The target is a glutaredoxin domain-containing protein from Alphaproteobacteria.

Target sequence: MGVEIYTKDSCMFCKKAKEMFQENGIPYQEHDVSTVAKFKAMQDRITGAKTVPQIIIDGHLIGGFEVLDAHKEAIFAKLKKTRASG

Starting nanobody, numbered sequentially along the chain: EVQLQASGGGFVQPGGSLRLSCAASGYAFDFLSMGWFRQAPGKEREFVSAIDSDEPPRTYYADSVKGRFTISRDNSKNTVYLQMNSLRAEDTATYYCAPAVFSGGRYRGGEYAYWGQGTQVTVSS

In silico complex, binder last:
């Protein structure tokens, strides 16, 4: 279980995505993909990914920042429920 | 593995029908609005229809397809469908599926690196 965020240095939307999880109290694992090799490793997992951030929750892809932001109320409501209940 | 696999396209005469399917492997499907988009040669990809993740889900259609197309989803199969009736020549395009984003008062495809191959729909007399 968990949140994973693929990021690069100096990436504005990566910062915004991390802040969103931080403000909601949801821990996440960050994967820095600033090197070519690490970026390709991300692409092996997420076929066709061309940008960062990429957000995965419990092993399932949400998408990039735009998709996260558009669905944030539902995503964080569920994440908070599973954490508050436990 | 993350995949979007659209299928069900083909050749059909004007006035005919087709049913498209899109299997969304590896996505958090139950949380996401899903959409159909299409692209004709030499044109930009355009929005066709979207369905949200509410219960019951709300549906949205481009004006050009309203009343002719019906979107639906089956969360148990991670699949979204598009029933296309009363097809016209101008519906000829490659059809793609993807998570949909509502932004600026419009639905569009979210930032996504891989749209898949799509499925070709050709409407010709």
């Amino acid at each position: 279980m968990g949140v994973e965020i693929y990021t690069k240095d100096s990436c504005m939307f990566c910062k915004k995505a991390k802040e969103m999880f931080q403000e909601n109290g949801i821990p996440y694992q960050e994967h820095d993909v600033s090197t070519v090799a690490k970026f390709k490793a991300m692409q092996d997992r997420i076929t066709g990914a061309k940008t960062v951030p990429q957000i995965i929750i419990d092993g399932h892809l949400i998408g990039g920042f735009e998709v996260l932001d558009a669905h944030k109320e539902a995503i964080f409501a569920k994440l908070k429920k599973t954490r508050a209940s436990g | 593995e993350v995949q979007l696999q659209a299928s069900g396209g083909g050749f059909v005469q004007p006035g005919g029908s087709l049913r498209l399917s899109c299997a969304a492997s590896g996505y958090a499907f139950d949380f996401l609005s899903m959409g159909w988009f299409r692209q004709a040669p030499g044109k930009e990809r355009e929005f066709v229809s979207a369905i949200d993740s509410d219960e019951p889900p709300r549906t949205y259609y481009a004006d050009s397809v309203k009343g002719r197309f019906t979107i639906s989803r089956d969360n148990s199969k991670n699949t979204v469908y598009l029933q296309m009736n009363s097809l016209r020549a101008e519906d000829t395009a490659t059809y793609y599926c993807a998570p949909a984003v509502f932004s600026g008062g419009r639905y569009r495809g979210g930032e996504y690196a891989y749209w898949g191959q799509g499925t070709q729909v050709t409407v010709s007399s």

All structures and mutational effects described here were computed rather than measured.

## Mutant 1: Val101Ser

Val101, in the nanobody's CDR3, lay against the target's helical residues Glu66, Val67 and Ala70. Replacing it with serine reduced predicted binding relative to the starting design, the initial baseline. No reliable binding mode emerged. A small hydroxyl side chain probably could not replace valine's nonpolar cover over this helix.

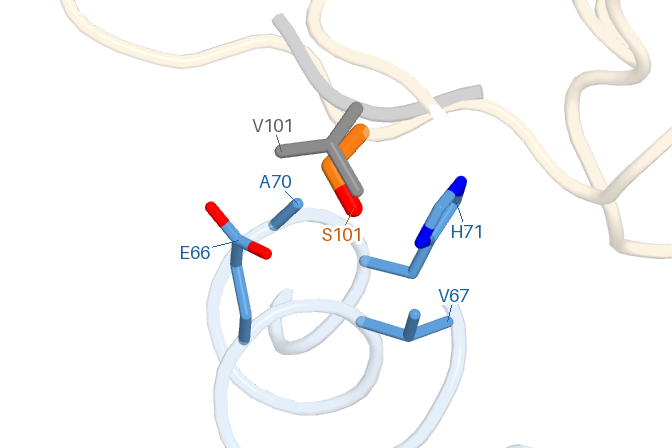
Val101Ser is overlaid on the baseline pose, with the old side chain gray, the new one orange, and target residues Glu66, Val67, Ala70 and His71 blue. Each close-up shows one of several predicted models, with close polar atoms joined by dashes; the discussion ignores those that don't recur across predictions.

## Mutant 2: Gly26Ile

Gly26 in CDR1 formed a backbone-to-backbone hydrogen bond with Leu61, on a target strand. With isoleucine there, predicted binding was reduced, and the nanobody could not be placed with confidence. Glycine permits backbone angles that a β-branched residue resists, so the pairing may have depended on that freedom.

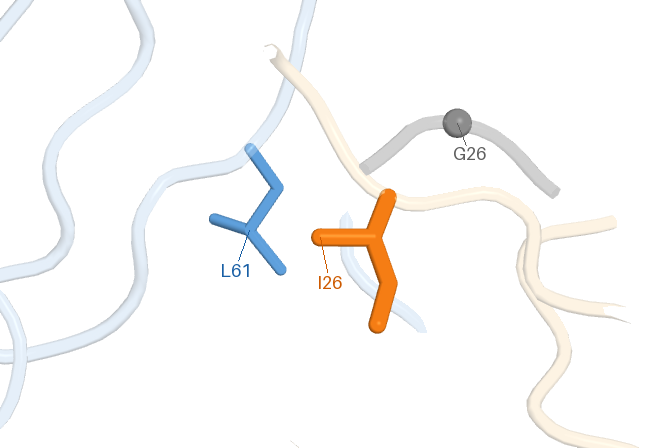
Gly26Ile is superimposed on the baseline pose beside target Leu61.

## Mutant 3: Ala28Ser

Ala28 in CDR1 also hydrogen-bonded to the backbone of target Leu61, and it rested against Ile62. The serine mutation reduced predicted binding and left the pose uncertain. Serine is barely larger than alanine, which suggests that the trouble lay in bringing a hydroxyl against a hydrophobic neighbor.

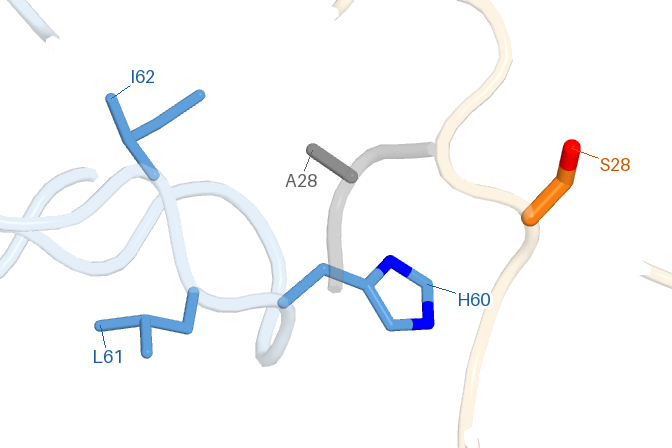
Ala28Ser is overlaid on the baseline pose with target His60, Leu61 and Ile62.

## Mutant 4: Ala28Asn

The same alanine, beside target Leu61 and Ile62, became asparagine. Predicted binding was again reduced, with no dependable placement of the nanobody. The amide added both bulk and polarity, and either could have disturbed the close approach of the two backbones.

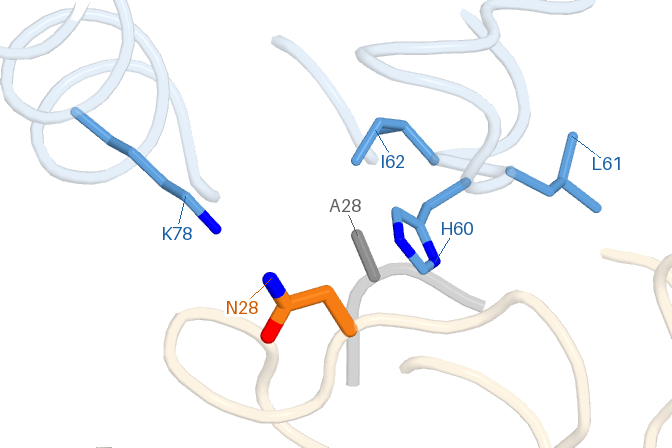
Ala28Asn is shown with target His60, Leu61, Ile62 and Lys78.

## Mutant 5: Ala28Met and Arg108Asn

This mutant put methionine in place of Ala28, against the target strand, and asparagine in place of CDR3's Arg108, which formed a salt bridge with target Glu66. Together they reduced predicted binding, and no convincing pose was found. Methionine may have crowded the strand, and neutral asparagine cannot form a salt bridge, but their effects could not be separated.

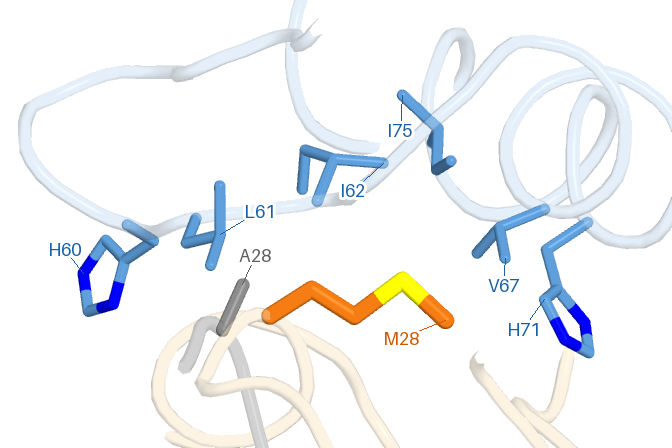
Ala28Met is shown among target His60, Leu61, Ile62, Val67, His71 and Ile75.

## Mutant 6: Tyr112Gly

Tyr112 in CDR3 had no consistent contact with the target. Changing it to glycine improved predicted binding, and this mutant became the baseline. Gly112 only grazed target Gly48, too little to explain the gain. Removing the ring or loosening the backbone may have let CDR3 settle more comfortably.

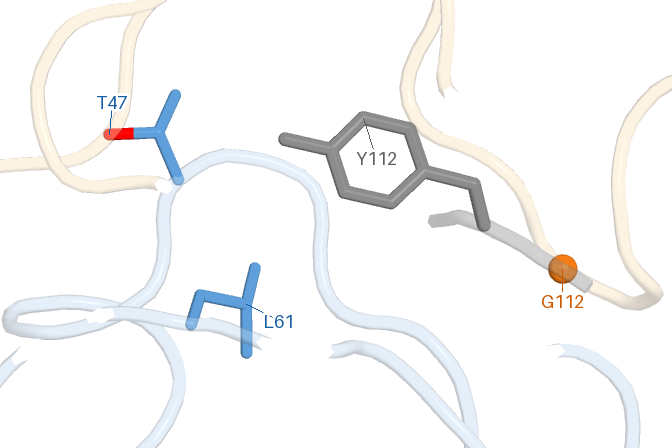
Tyr112Gly is shown with target Thr47 and Leu61.

## Mutant 7: Gly110Asp

Gly110 in CDR3 just brushed target Glu66 and Val67. Predicted binding improved with aspartate here, so the mutation joined Tyr112Gly in the baseline.

Asp110 packed against Val67. Meanwhile, the nanobody's Glu111 lost its backbone hydrogen bond to Glu66 but also ceased to sit close to that like charge. The added packing and relief of repulsion plausibly outweighed the lost bond.

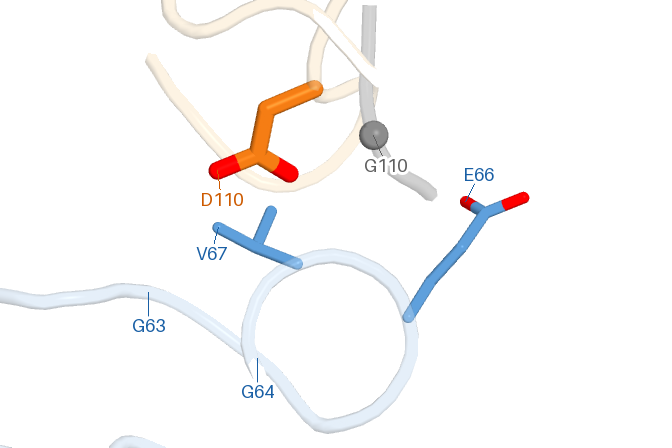
Gly110Asp is shown beside target Gly63, Gly64, Glu66 and Val67.

## Mutant 8: Phe31Ala and Ser33Asp

Two CDR1 residues changed. Phe31, which lay against target Ile62, Ile75 and Lys78, became alanine, and Ser33, which touched and hydrogen-bonded to target His71, became aspartate. The pair reduced predicted binding.

The nanobody adopted a different pose. Ala31 touched target Phe39 and made a backbone hydrogen bond to Lys8, while Asp33 formed a salt bridge with Lys8 and a hydrogen bond with Ser10. Losing the hydrophobic ring, adding a charge, or both may have destabilized the original arrangement.

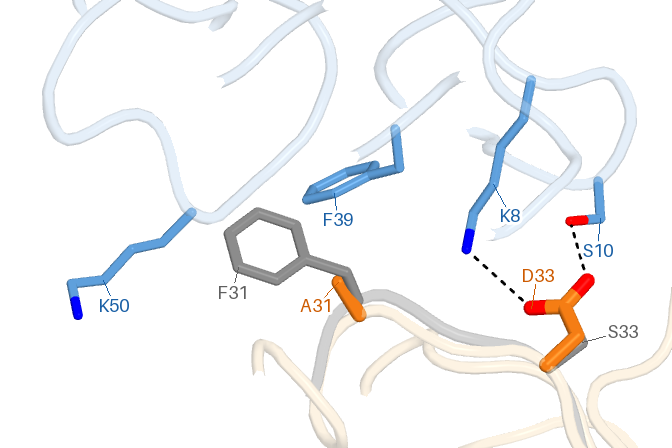
Phe31Ala and Ser33Asp are shown near target Lys8, Ser10, Phe39 and Lys50, with the baseline nanobody overlaid on the new pose.

## Mutant 9: Ala28Leu

In the current baseline, Ala28 touched target His60 and Ile62 and retained its backbone bond to Leu61. Leucine reduced predicted binding sharply.

Leu28 contacted Ile62 and His71, but the Leu61 bond was gone. The nanobody also lost Asp30's backbone hydrogen bond to Lys78, Leu32's contact with Ile62 and Ser33's packing on His71. The larger side chain apparently levered CDR1 out of position, despite being nonpolar.

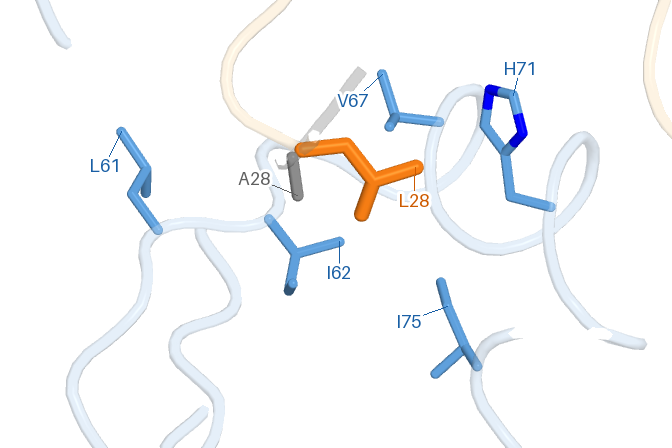
Ala28Leu is shown with target Leu61, Ile62, Val67, His71 and Ile75, with the baseline nanobody overlaid on the new pose.

## Mutant 10: Tyr107Trp

Tyr107 in CDR3, which made no persistent target contact, was enlarged to tryptophan. The result was reduced predicted binding. Trp107 found no stable contact either, and the backbone hydrogen bond from the nanobody's Ala100 to target His71 disappeared. The effect was presumably indirect, through the shape of the loop.

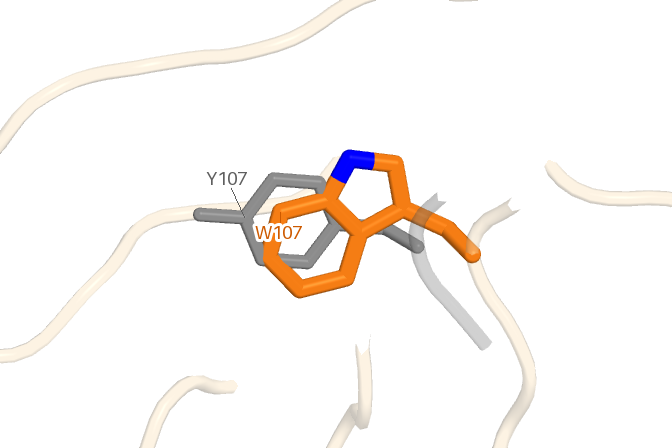
Tyr107Trp is shown with no target residue near enough to be drawn.

## Mutant 11: Leu32Phe

Leu32 in CDR1 rested on target Ile62. Phenylalanine at this position greatly reduced predicted binding. The nanobody docked differently, with Phe32 against target Ser34, Thr35, Val36 and Phe39. The rigid ring probably did not fit the space that leucine had occupied.

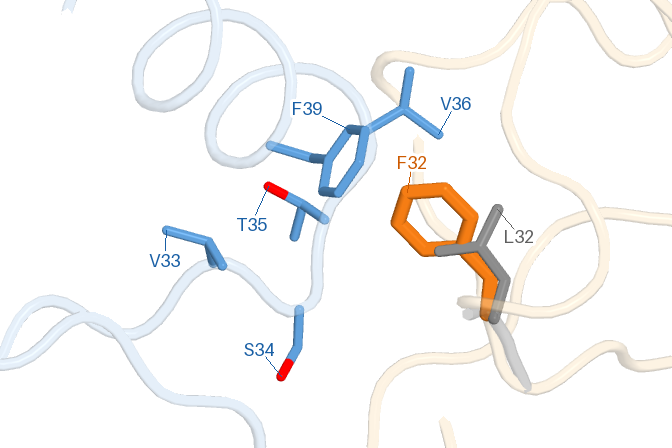
Leu32Phe is shown near target Val33, Ser34, Thr35, Val36 and Phe39, with the baseline nanobody overlaid on the new pose.

## Mutant 12: Phe31Ile

Phe31, in contact with target Ile62, Ile75 and Lys78, was replaced by isoleucine. Predicted binding was essentially unchanged, and the baseline kept phenylalanine.

Ile31 retained only the Ile75 contact. The nanobody's Ala28 no longer packed against His60 or Ile62, and Asp30 lost its backbone bond to Lys78. Why these losses cost so little was unclear, but an aromatic ring seemed unnecessary here.

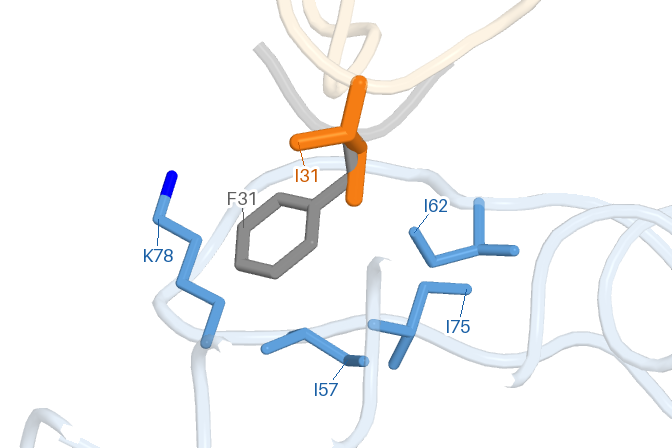
Phe31Ile is shown with target Ile57, Ile62, Ile75 and Lys78.

## Mutant 13: Asp110Glu and Gly112Tyr

In CDR3, Asp110, which lay on target Val67, was lengthened to glutamate, and Gly112, which skimmed target Gly48, Ala49 and Lys50, reverted to tyrosine. Predicted binding was reduced.

Glu110 kept the Val67 contact and hydrogen-bonded to the backbone of target Gly64, while Tyr112 met Thr51. These added contacts did not explain the decline. Restoring tyrosine may have undone the earlier gain, although glutamate's contribution was not isolated.

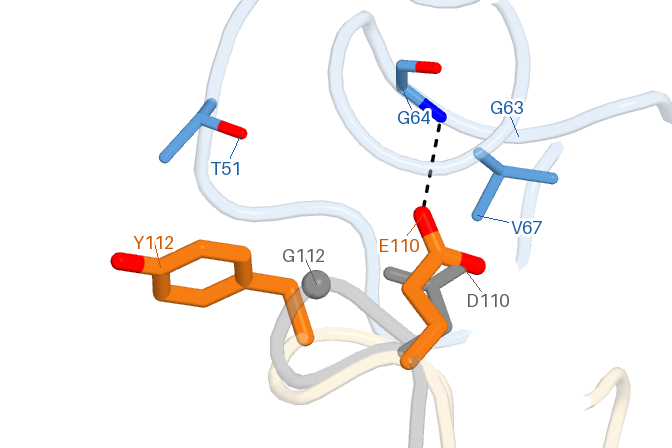
Asp110Glu and Gly112Tyr are shown with target Thr51, Gly63, Gly64 and Val67.

## Mutant 14: Ala28Asn

Asparagine again replaced Ala28, now in the baseline carrying Asp110 and Gly112, where the alanine touched target His60 and Ile62 and paired with Leu61. This time predicted binding was strongly reduced.

Asn28 preserved those interactions and added hydrogen bonds to the backbones of target Ile57 and His60, so the contacts alone offered no explanation. Fitting an amide into a tight, partly hydrophobic site may have cost more than the bonds returned.

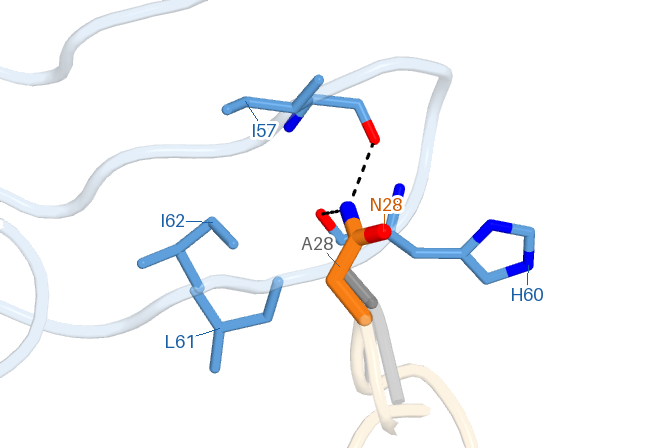
Ala28Asn is shown beside target Ile57, His60, Leu61 and Ile62.

## Mutant 15: Phe31Leu and Asp54Leu

Leucine replaced both Phe31, which lay against target Ile62, Ile75 and Lys78, and CDR2's Asp54, which had no regular target contact. The combination improved predicted binding, and both mutations entered the baseline.

Leu31 packed on Ile75 and Lys78, while Leu54 still lacked a consistent contact. The nanobody's Asp30 exchanged its backbone hydrogen bond to Lys78 for a salt bridge. Leucine at 31 may have allowed that charge pairing, but an indirect benefit from position 54 was also possible.

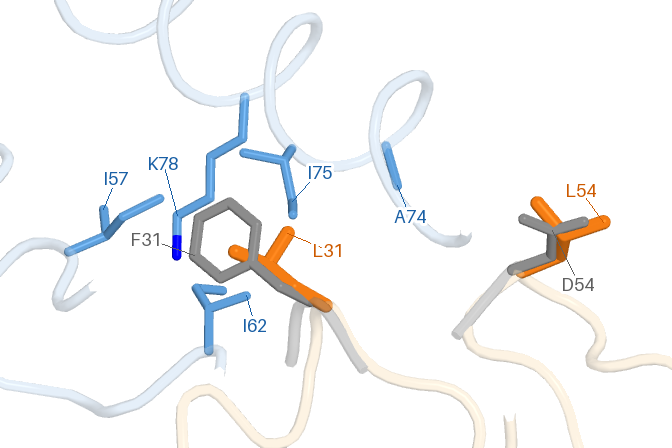
Phe31Leu and Asp54Leu are the mutations in this close-up, drawn with target Ile57, Ile62, Ala74, Ile75 and Lys78.

## Mutant 16: Ala28Gly and Leu31Asp

Ala28, against target His60, Leu61 and Ile62, was trimmed to glycine, while Leu31, against target Ile75 and Lys78, became aspartate. A large reduction in predicted binding followed, with no trustworthy pose. Glycine removed a methyl group and loosened the backbone, and aspartate brought charge to a nonpolar contact. Either could have unseated CDR1.

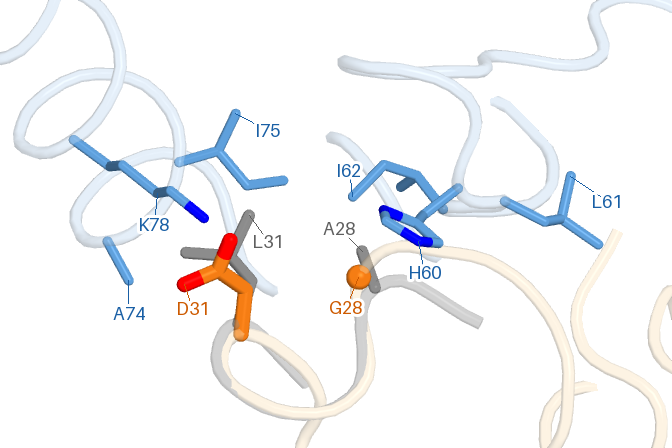
Leu31Asp and Ala28Gly are overlaid on the baseline pose with target His60, Leu61, Ile62, Ala74, Ile75 and Lys78.

## Mutant 17: Asp30Glu and Ala100His

Asp30 in CDR1, salt-bridged to target Lys78, became glutamate, and Ala100 in CDR3, whose backbone hydrogen-bonded to target His71, became histidine. Predicted binding was markedly reduced.

Glu30 kept the salt bridge, whereas His100 lost the hydrogen bond and scarcely reached His71. That made crowding by histidine the more plausible cause, though neither mutation was examined alone.

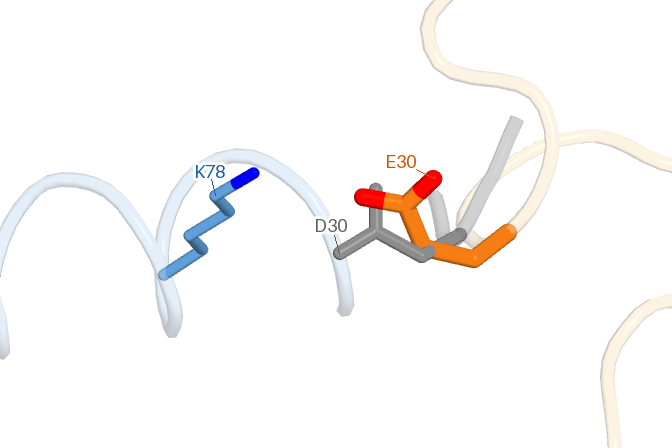
Asp30Glu is shown with target Lys78.

## What the predictions favor

The best design was mutant 15, carrying Phe31Leu, Asp54Leu, Gly110Asp and Tyr112Gly. Its predicted binding was greatly improved over the start, and its modelled interface was moderately confident.

Final sequence: EVQLQASGGGFVQPGGSLRLSCAASGYAFDLLSMGWFRQAPGKEREFVSAIDSLEPPRTYYADSVKGRFTISRDNSKNTVYLQMNSLRAEDTATYYCAPAVFSGGRYRGDEGAYWGQGTQVTVSS

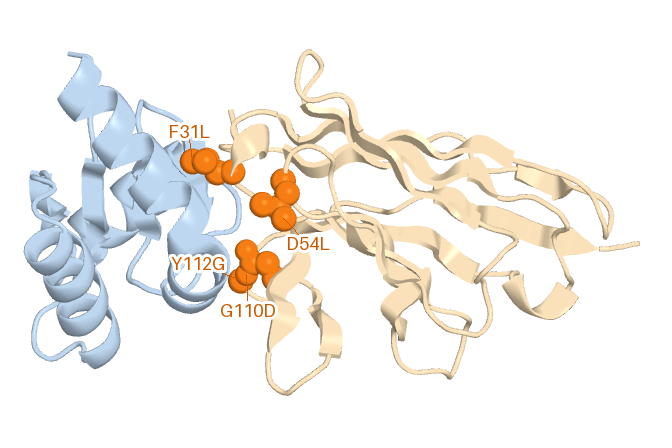
The whole final complex is shown with the target pale blue, the nanobody pale orange, and side chains that differ from the start as orange spheres.

The predictions favored close backbone pairing with the target's Leu61 strand, through nanobody Gly26 and Ala28, with Val2 and Tyr27 packing alongside. Position 28 seemed to need a small nonpolar side chain, since every mutant that replaced alanine had reduced predicted binding.

On the target's helices, the favored nanobody residues were moderately sized and aliphatic: Leu31 against Ile75 and Lys78, Leu32 against His71, and Val101 against Glu66 and Val67. Ser33 and the backbone of Ala100 hydrogen-bonded to His71. The nanobody's Asp30 and Arg108 complemented target Lys78 and Glu66, although neither salt bridge was tested alone. CDR3 did better with aspartate at 110, beside target Val67, and glycine at 112.

The changes to avoid, by these predictions, were added bulk at nanobody positions 26, 28, 32 and 107, and probably 100, and polar groups at 28 and 101, and probably 31. Extra hydrogen bonds were no guarantee of improvement, and preserving the close fit of CDR1 appeared to matter more.